An arginine on a loop of the target, a pseudouridine synthase, stood out in the starting complex: an aspartate and an isoleucine of the binder lay against it, with one of the binder's own arginines close by. The binder was an 87-residue helical miniprotein. All structures and outcomes described here were model predictions, and none was tested by experiment.

Target sequence: MSFRSRGANPKSAHRSGKPGFKQGPGHSSTHRKKPRTESKPRINAADRKVLIFNKPYDTLSQFTDGDGRKTLADYIDVKDVYAAGRLDRDSEGLLILTNDGILQAKLTQPSSKSPKTYWVQVEGAPTDEDLEKLRKGVELKDGMTLPAKVEVLDEPTLWDRSPPVRFRAAIPTTWLAITIIEGRNRQVRRMTANIGFPTLRLIRHSMGQWQLDDLQPGEYKEVDVKL

Starting binder: MRSYEEALELLEEAFERAVRARSEEEFREALRELKHLAEEEYAGVDPELVDQLFIYMIVLEDLGARSPAAEEYYRRVLAYLRRRVRQ

The binder's third helix supplied most of the interface, running from target Arg166 and Arg168, past Glu123 and Pro198, to Arg186, Arg189, Arg190 and Ala193. Each round mutated the best design so far.

## Round 1: positions 62 and 63

Asp62Pro+Leu63Ser changed neighbours on the third helix. Asp62 had formed a salt bridge with target Arg186 and rested against Arg189, while Leu63 met Arg190 and Ala193. According to the prediction, the pair made the binder far worse at holding the target, and the starting design was kept. No reliable binding arrangement emerged. Proline probably disturbed the helix while removing a charge, and serine offered little nonpolar surface.

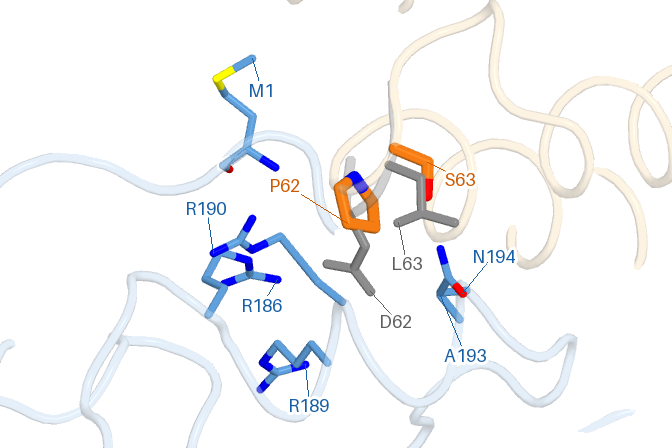
Asp62Pro+Leu63Ser overlaid on the earlier pose, with old side chains gray, new ones orange, and target residues including Arg186, Arg190 and Ala193 blue. The close-ups each come from a single predicted structure, whose polar contacts are dashed; the text counts only contacts that most of the models share.

## Round 2: positions 51 and 61

Before Asp51His+Glu61Asp, Asp51 lay against target Arg168 and Glu61 grazed Arg186. In silico, the mutations raised affinity, and both were carried forward. In a different pose, His51 hydrogen-bonded to target Glu123 and contacted Arg168 and Ile171, while Asp61 still only grazed Arg186. A ring able to donate a hydrogen bond plausibly suited this spot better than a carboxylate, though neither mutation was tried alone.

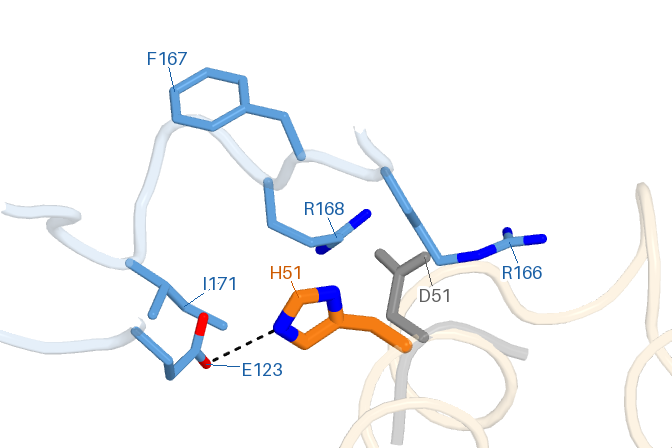
Asp51His beside target Glu123, Arg168 and Ile171.

## Round 3: positions 48 and 61

Glu48Asp+Asp61Leu shortened the salt-bridge partner of target Arg168 and replaced the acid skirting Arg186. The predicted effect on the binder's hold: looser, so the round 2 design stayed. Asp48 kept the bridge and lay against Arg168, and Leu61 remained marginal to Arg186. These contacts explained little, although losing a negative charge near an arginine may have mattered.

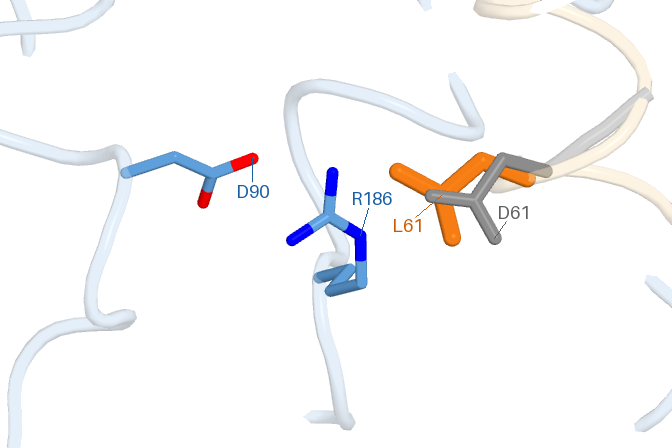
Asp61Leu near target Asp90 and Arg186.

## Round 4: positions 59 and 73

Val59Thr+Tyr73Met altered two residues resting on target Pro198. Tyr73, on the fourth helix, also hydrogen-bonded to the backbone of target Gly196. With this pair, the binder was expected to bind far less avidly, and it was dropped. The variant could not be placed with confidence. Threonine may have been too polar for the proline ring, and methionine lacked tyrosine's hydroxyl.

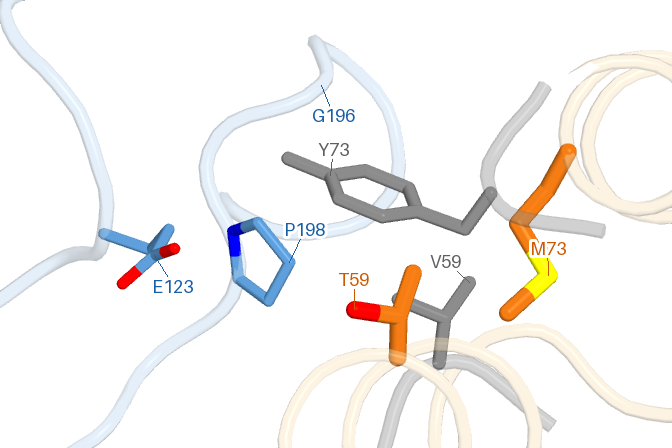
Val59Thr+Tyr73Met overlaid on the earlier pose, with target Glu123, Gly196 and Pro198.

## Round 5: positions 48 and 59

Glu48Gln+Val59Ser neutralized the partner of target Arg168 and shrank the side chain on Pro198. The prediction made this binder far worse at holding the target, so neither mutation was kept. No dependable complex was found. Losing both an ion pair and a nonpolar contact was the likely cause.

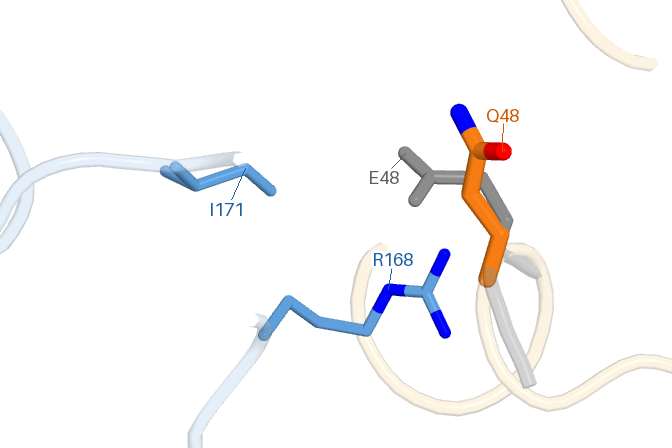
Glu48Gln overlaid on the earlier pose, near target Arg168 and Ile171.

## Round 6: positions 47 and 51

Pro47Arg+His51Asp replaced a proline that brushed target Arg168 and the histidine bonded to Glu123. In silico, affinity fell sharply, and the pair was discarded. Arg47 found no steady partner. In a shifted pose, Asp51 paired with target Arg166, and Asp51 and Ile55 lay against Arg168, but binder Glu48 lost its salt bridge. The new pairing apparently could not replace the old network, and another arginine may have been unwelcome beside this basic loop.

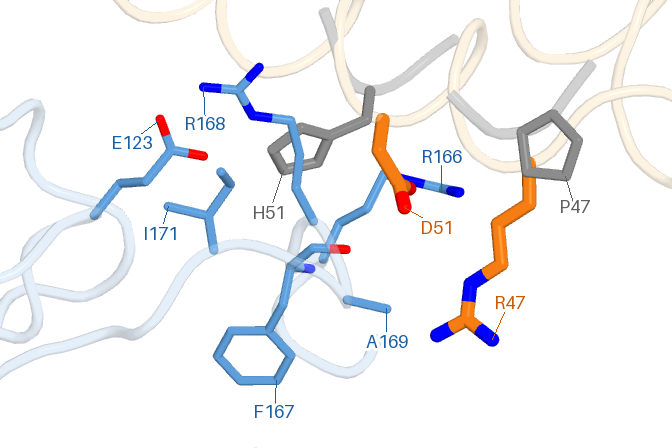
Pro47Arg+His51Asp with target Glu123, Arg166 and Arg168.

## Round 7: positions 51 and 62

His51Asp+Asp62Gln changed the partners of target Glu123 and Arg186. The computed effect on the hold: much looser, leaving the round 2 design in place. The pose shifted, Asp51 again bridged to target Arg166, and binder Glu48 again lost its bridge. Gln62 reached target Arg189, Ala193 and Thr199, hydrogen-bonding to the Thr199 backbone, and binder Ile55 gained Arg168 and Pro198. These additions seemingly did not offset the lost links to Glu123, Arg168 and Arg186.

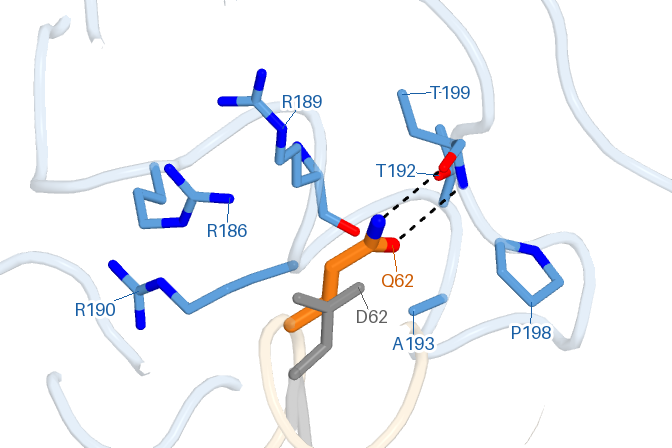
Asp62Gln among target Arg186, Arg189, Ala193 and Thr199.

## Round 8: positions 55 and 61

Ile55Lys+Asp61Tyr replaced an isoleucine lying against target Glu123 and the aspartate near Arg186. With these mutations, the modelled binder bound far less avidly, and both were set aside. Its placement was uncertain. Lysine might have paired with Glu123, but making the helix more positive probably worked against it among so many arginines.

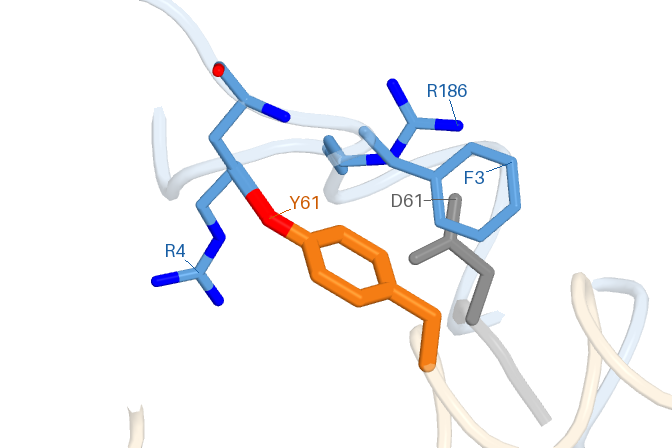
Asp61Tyr with target Phe3, Arg4 and Arg186.

## Round 9: positions 48 and 63

Glu48Val+Leu63Glu removed the acid paired with target Arg168 and added one where Leu63 met Arg190 and Ala193. The Leu63 backbone also hydrogen-bonded to target Lys141. According to the prediction, the binder became far worse at holding the target, and the pair was rejected. No convincing pose appeared. Position 63 may have needed nonpolar contact despite the nearby arginine, though losing Glu48 could also have been responsible.

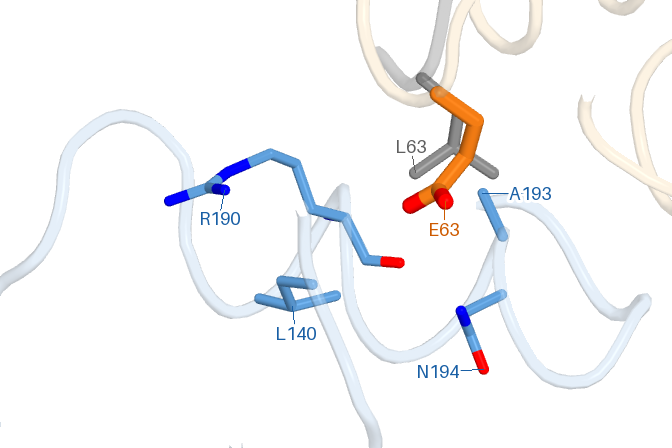
Leu63Glu beside target Arg190, Ala193 and Asn194.

## Round 10: positions 58 and 62

Ile58Leu+Asp62Asn changed a residue skimming target Pro198, Thr199 and Leu200, along with the acid bridged to Arg186. In silico, the pair lowered affinity greatly and was not retained. The pose moved, and Leu58 skimmed only Thr199. Asn62 still met target Arg189 and hydrogen-bonded to Arg186, suggesting that a neutral amide was a poor substitute for the charge, although Leu58 may have contributed.

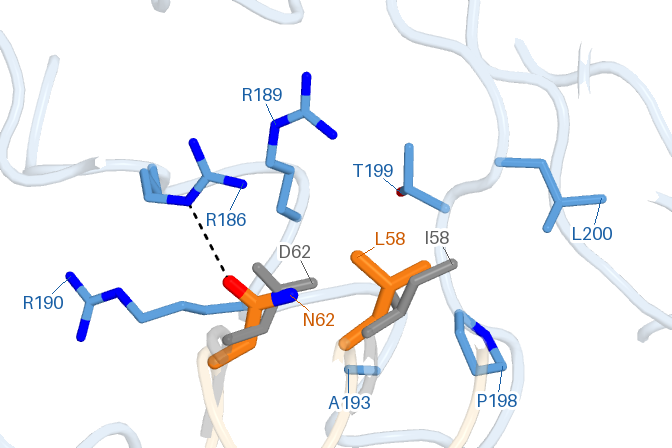
Ile58Leu+Asp62Asn with target Arg186, Arg189 and Thr199.

## Round 11: positions 47 and 59

Pro47Lys+Val59Phe replaced the proline at the edge of target Arg168 and the valine on Pro198. The predicted effect on the hold: far looser, so the best design so far was unchanged. Lys47 hardly reached Arg168. Phe59 spread over target Ala193, Gly196 and Pro198, but the pose shifted and binder Tyr73 lost its contact with Pro198. The larger ring may have crowded the tyrosine out.

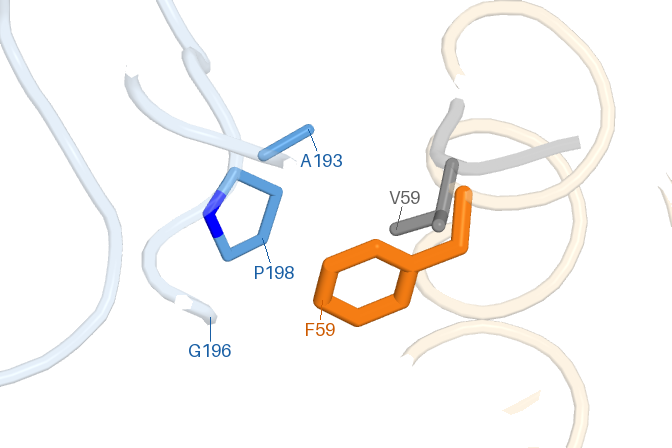
Val59Phe against target Ala193, Gly196 and Pro198.

## Round 12: positions 47 and 61

Pro47Leu+Asp61Ser changed residues that only lightly touched target Arg168 and Arg186, respectively. With them, the binder was expected to bind much less avidly, and neither was adopted. No trustworthy pose resulted. The faint original contacts did not explain so large a drop, though a negative charge had again been removed.

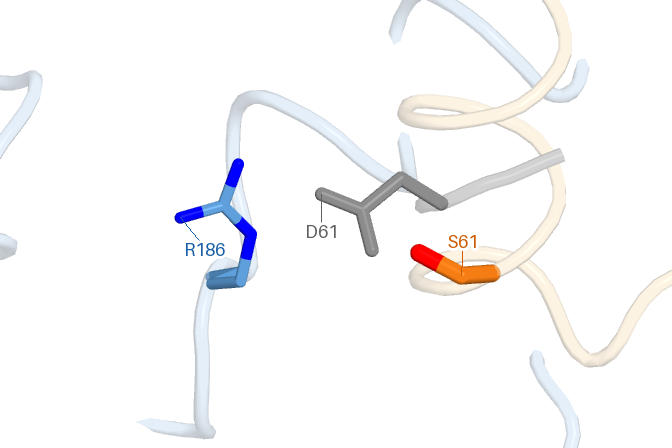
Asp61Ser overlaid on the earlier pose, near target Arg186.

## Round 13: positions 48 and 63

Glu48Leu+Leu63Asp exchanged the acid at target Arg168 for a leucine, and the leucine at Arg190 and Ala193 for an acid. By the prediction, this made the binder far worse at holding the target, and the round 2 design remained. The binding geometry was unresolved. As in round 9, net charge was unchanged, which suggested that the location of charged and nonpolar groups mattered.

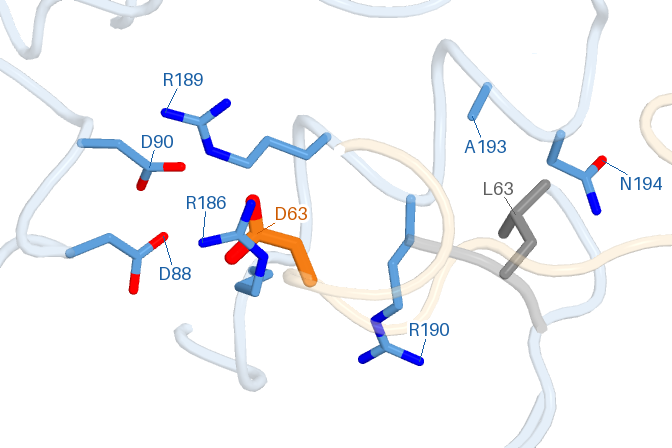
Leu63Asp overlaid on the earlier pose, with target Arg190, Ala193 and Asn194.

## Round 14: positions 47 and 69

Pro47Glu+Ala69Val replaced the proline brushing target Arg168 and a fourth-helix alanine just reaching Ala193. In silico, the mutations raised affinity, and this became the best design so far. Glu47 formed a salt bridge with target Arg166, and binder Val50 settled against the same arginine. Val69 only grazed target Ala193 and Asn194. The new ion pair seemed the likelier source of the gain, but it was not isolated.

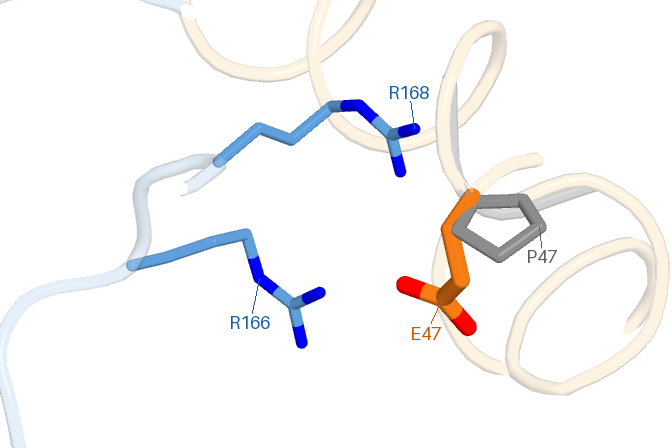
Pro47Glu with target Arg166 and Arg168.

## Round 15: positions 43 and 47

Ala43Leu+Glu47Pro changed a loop residue with no lasting target contact and restored proline in place of the partner of target Arg166. The modelled effect on the hold: much looser, so the round 14 design stayed. Leu43 found no partner, and Pro47 merely brushed target Arg168. Farther along, binder Leu63 lost its backbone bond to target Lys141 and its contact with Asn194. This supported a role for the Glu47 bridge, perhaps in seating the whole helix.

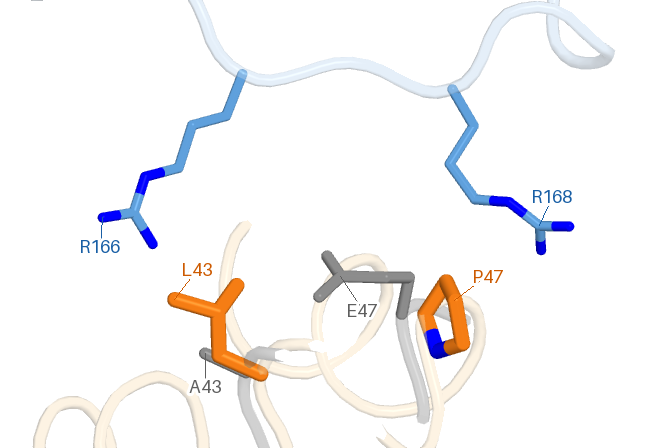
Ala43Leu+Glu47Pro with target Arg166 and Arg168.

## Round 16: positions 32 and 63

Arg32Ser+Leu63Phe altered a second-helix residue without steady target contact and the leucine lying on target Arg190, Ala193 and Asn194. With this pair, the binder was predicted to bind far less avidly, and it was dropped. No clear binding mode emerged. Phenylalanine may have been too bulky for this patch, although an effect of Ser32 on the fold could not be excluded.

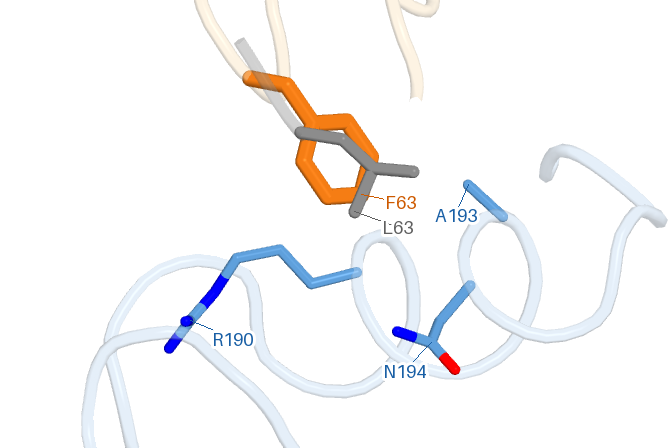
Leu63Phe overlaid on the earlier pose, beside target Arg190, Ala193 and Asn194.

## Round 17: positions 47 and 62

Glu47Tyr+Asp62Asn replaced the acids bridged to target Arg166 and Arg186. According to the prediction, the binder became far worse at holding the target, and neither mutation was kept. Tyr47 hydrogen-bonded to the backbone of target Phe167 and leaned on Arg168, while Asn62 met Arg189 and Arg190. Binder Val50 lost target Arg166, and His51 lost Ile171. Giving up both bridges probably outweighed any relief from binder Asp61 moving away from the like-charged target Asp90.

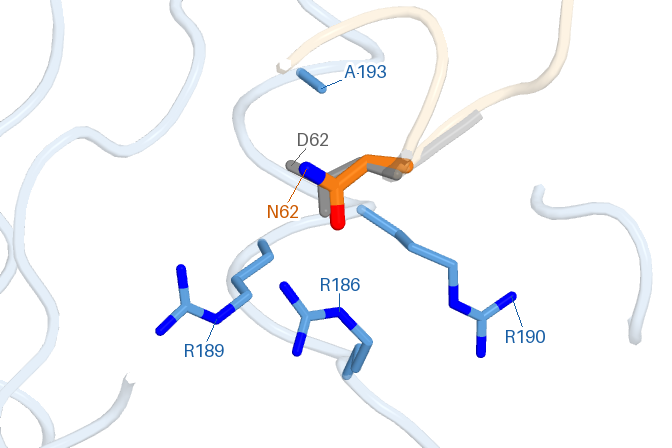
Asp62Asn among target Arg186, Arg189, Arg190 and Ala193.

## What the target wanted

The round 14 design was the best overall. It carried Pro47Glu+Asp51His+Glu61Asp+Ala69Val and was predicted to bind far better than the start, with a confidently modelled interface.

Final binder: MRSYEEALELLEEAFERAVRARSEEEFREALRELKHLAEEEYAGVDEELVHQLFIYMIVLDDLGARSPVAEEYYRRVLAYLRRRVRQ

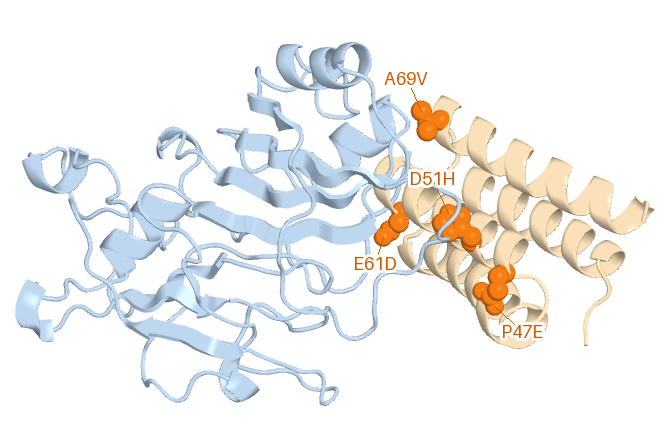
The final complex, with the target pale blue, the binder pale orange, and side chains differing from the start as orange spheres.

The predictions favored a helix with acids at both ends of its binding face: Glu47 for target Arg166, Glu48 for Arg168, and Asp61 and Asp62 for Arg186. Between them they favored histidine at 51, hydrogen-bonded to target Glu123 and resting on Phe167, Arg168 and Ile171.

Nonpolar side chains completed the favored surface: binder Val50 and Phe54 on target Arg166, Ile55 on Glu123, a compact Val59 on Pro198, and Leu63 across Arg190, Ala193 and Asn194. Binder Tyr73 added a ring against Pro198 and a hydrogen bond to the Gly196 backbone.

Because mutations came in pairs, preferences at single positions remained inferences. With that limit, the predictions argued against neutralizing the acids, returning aspartate to 51, adding positive charge at 47 or 55, replacing Tyr73 with methionine, or putting polar or bulky aromatic side chains at 59 or 63.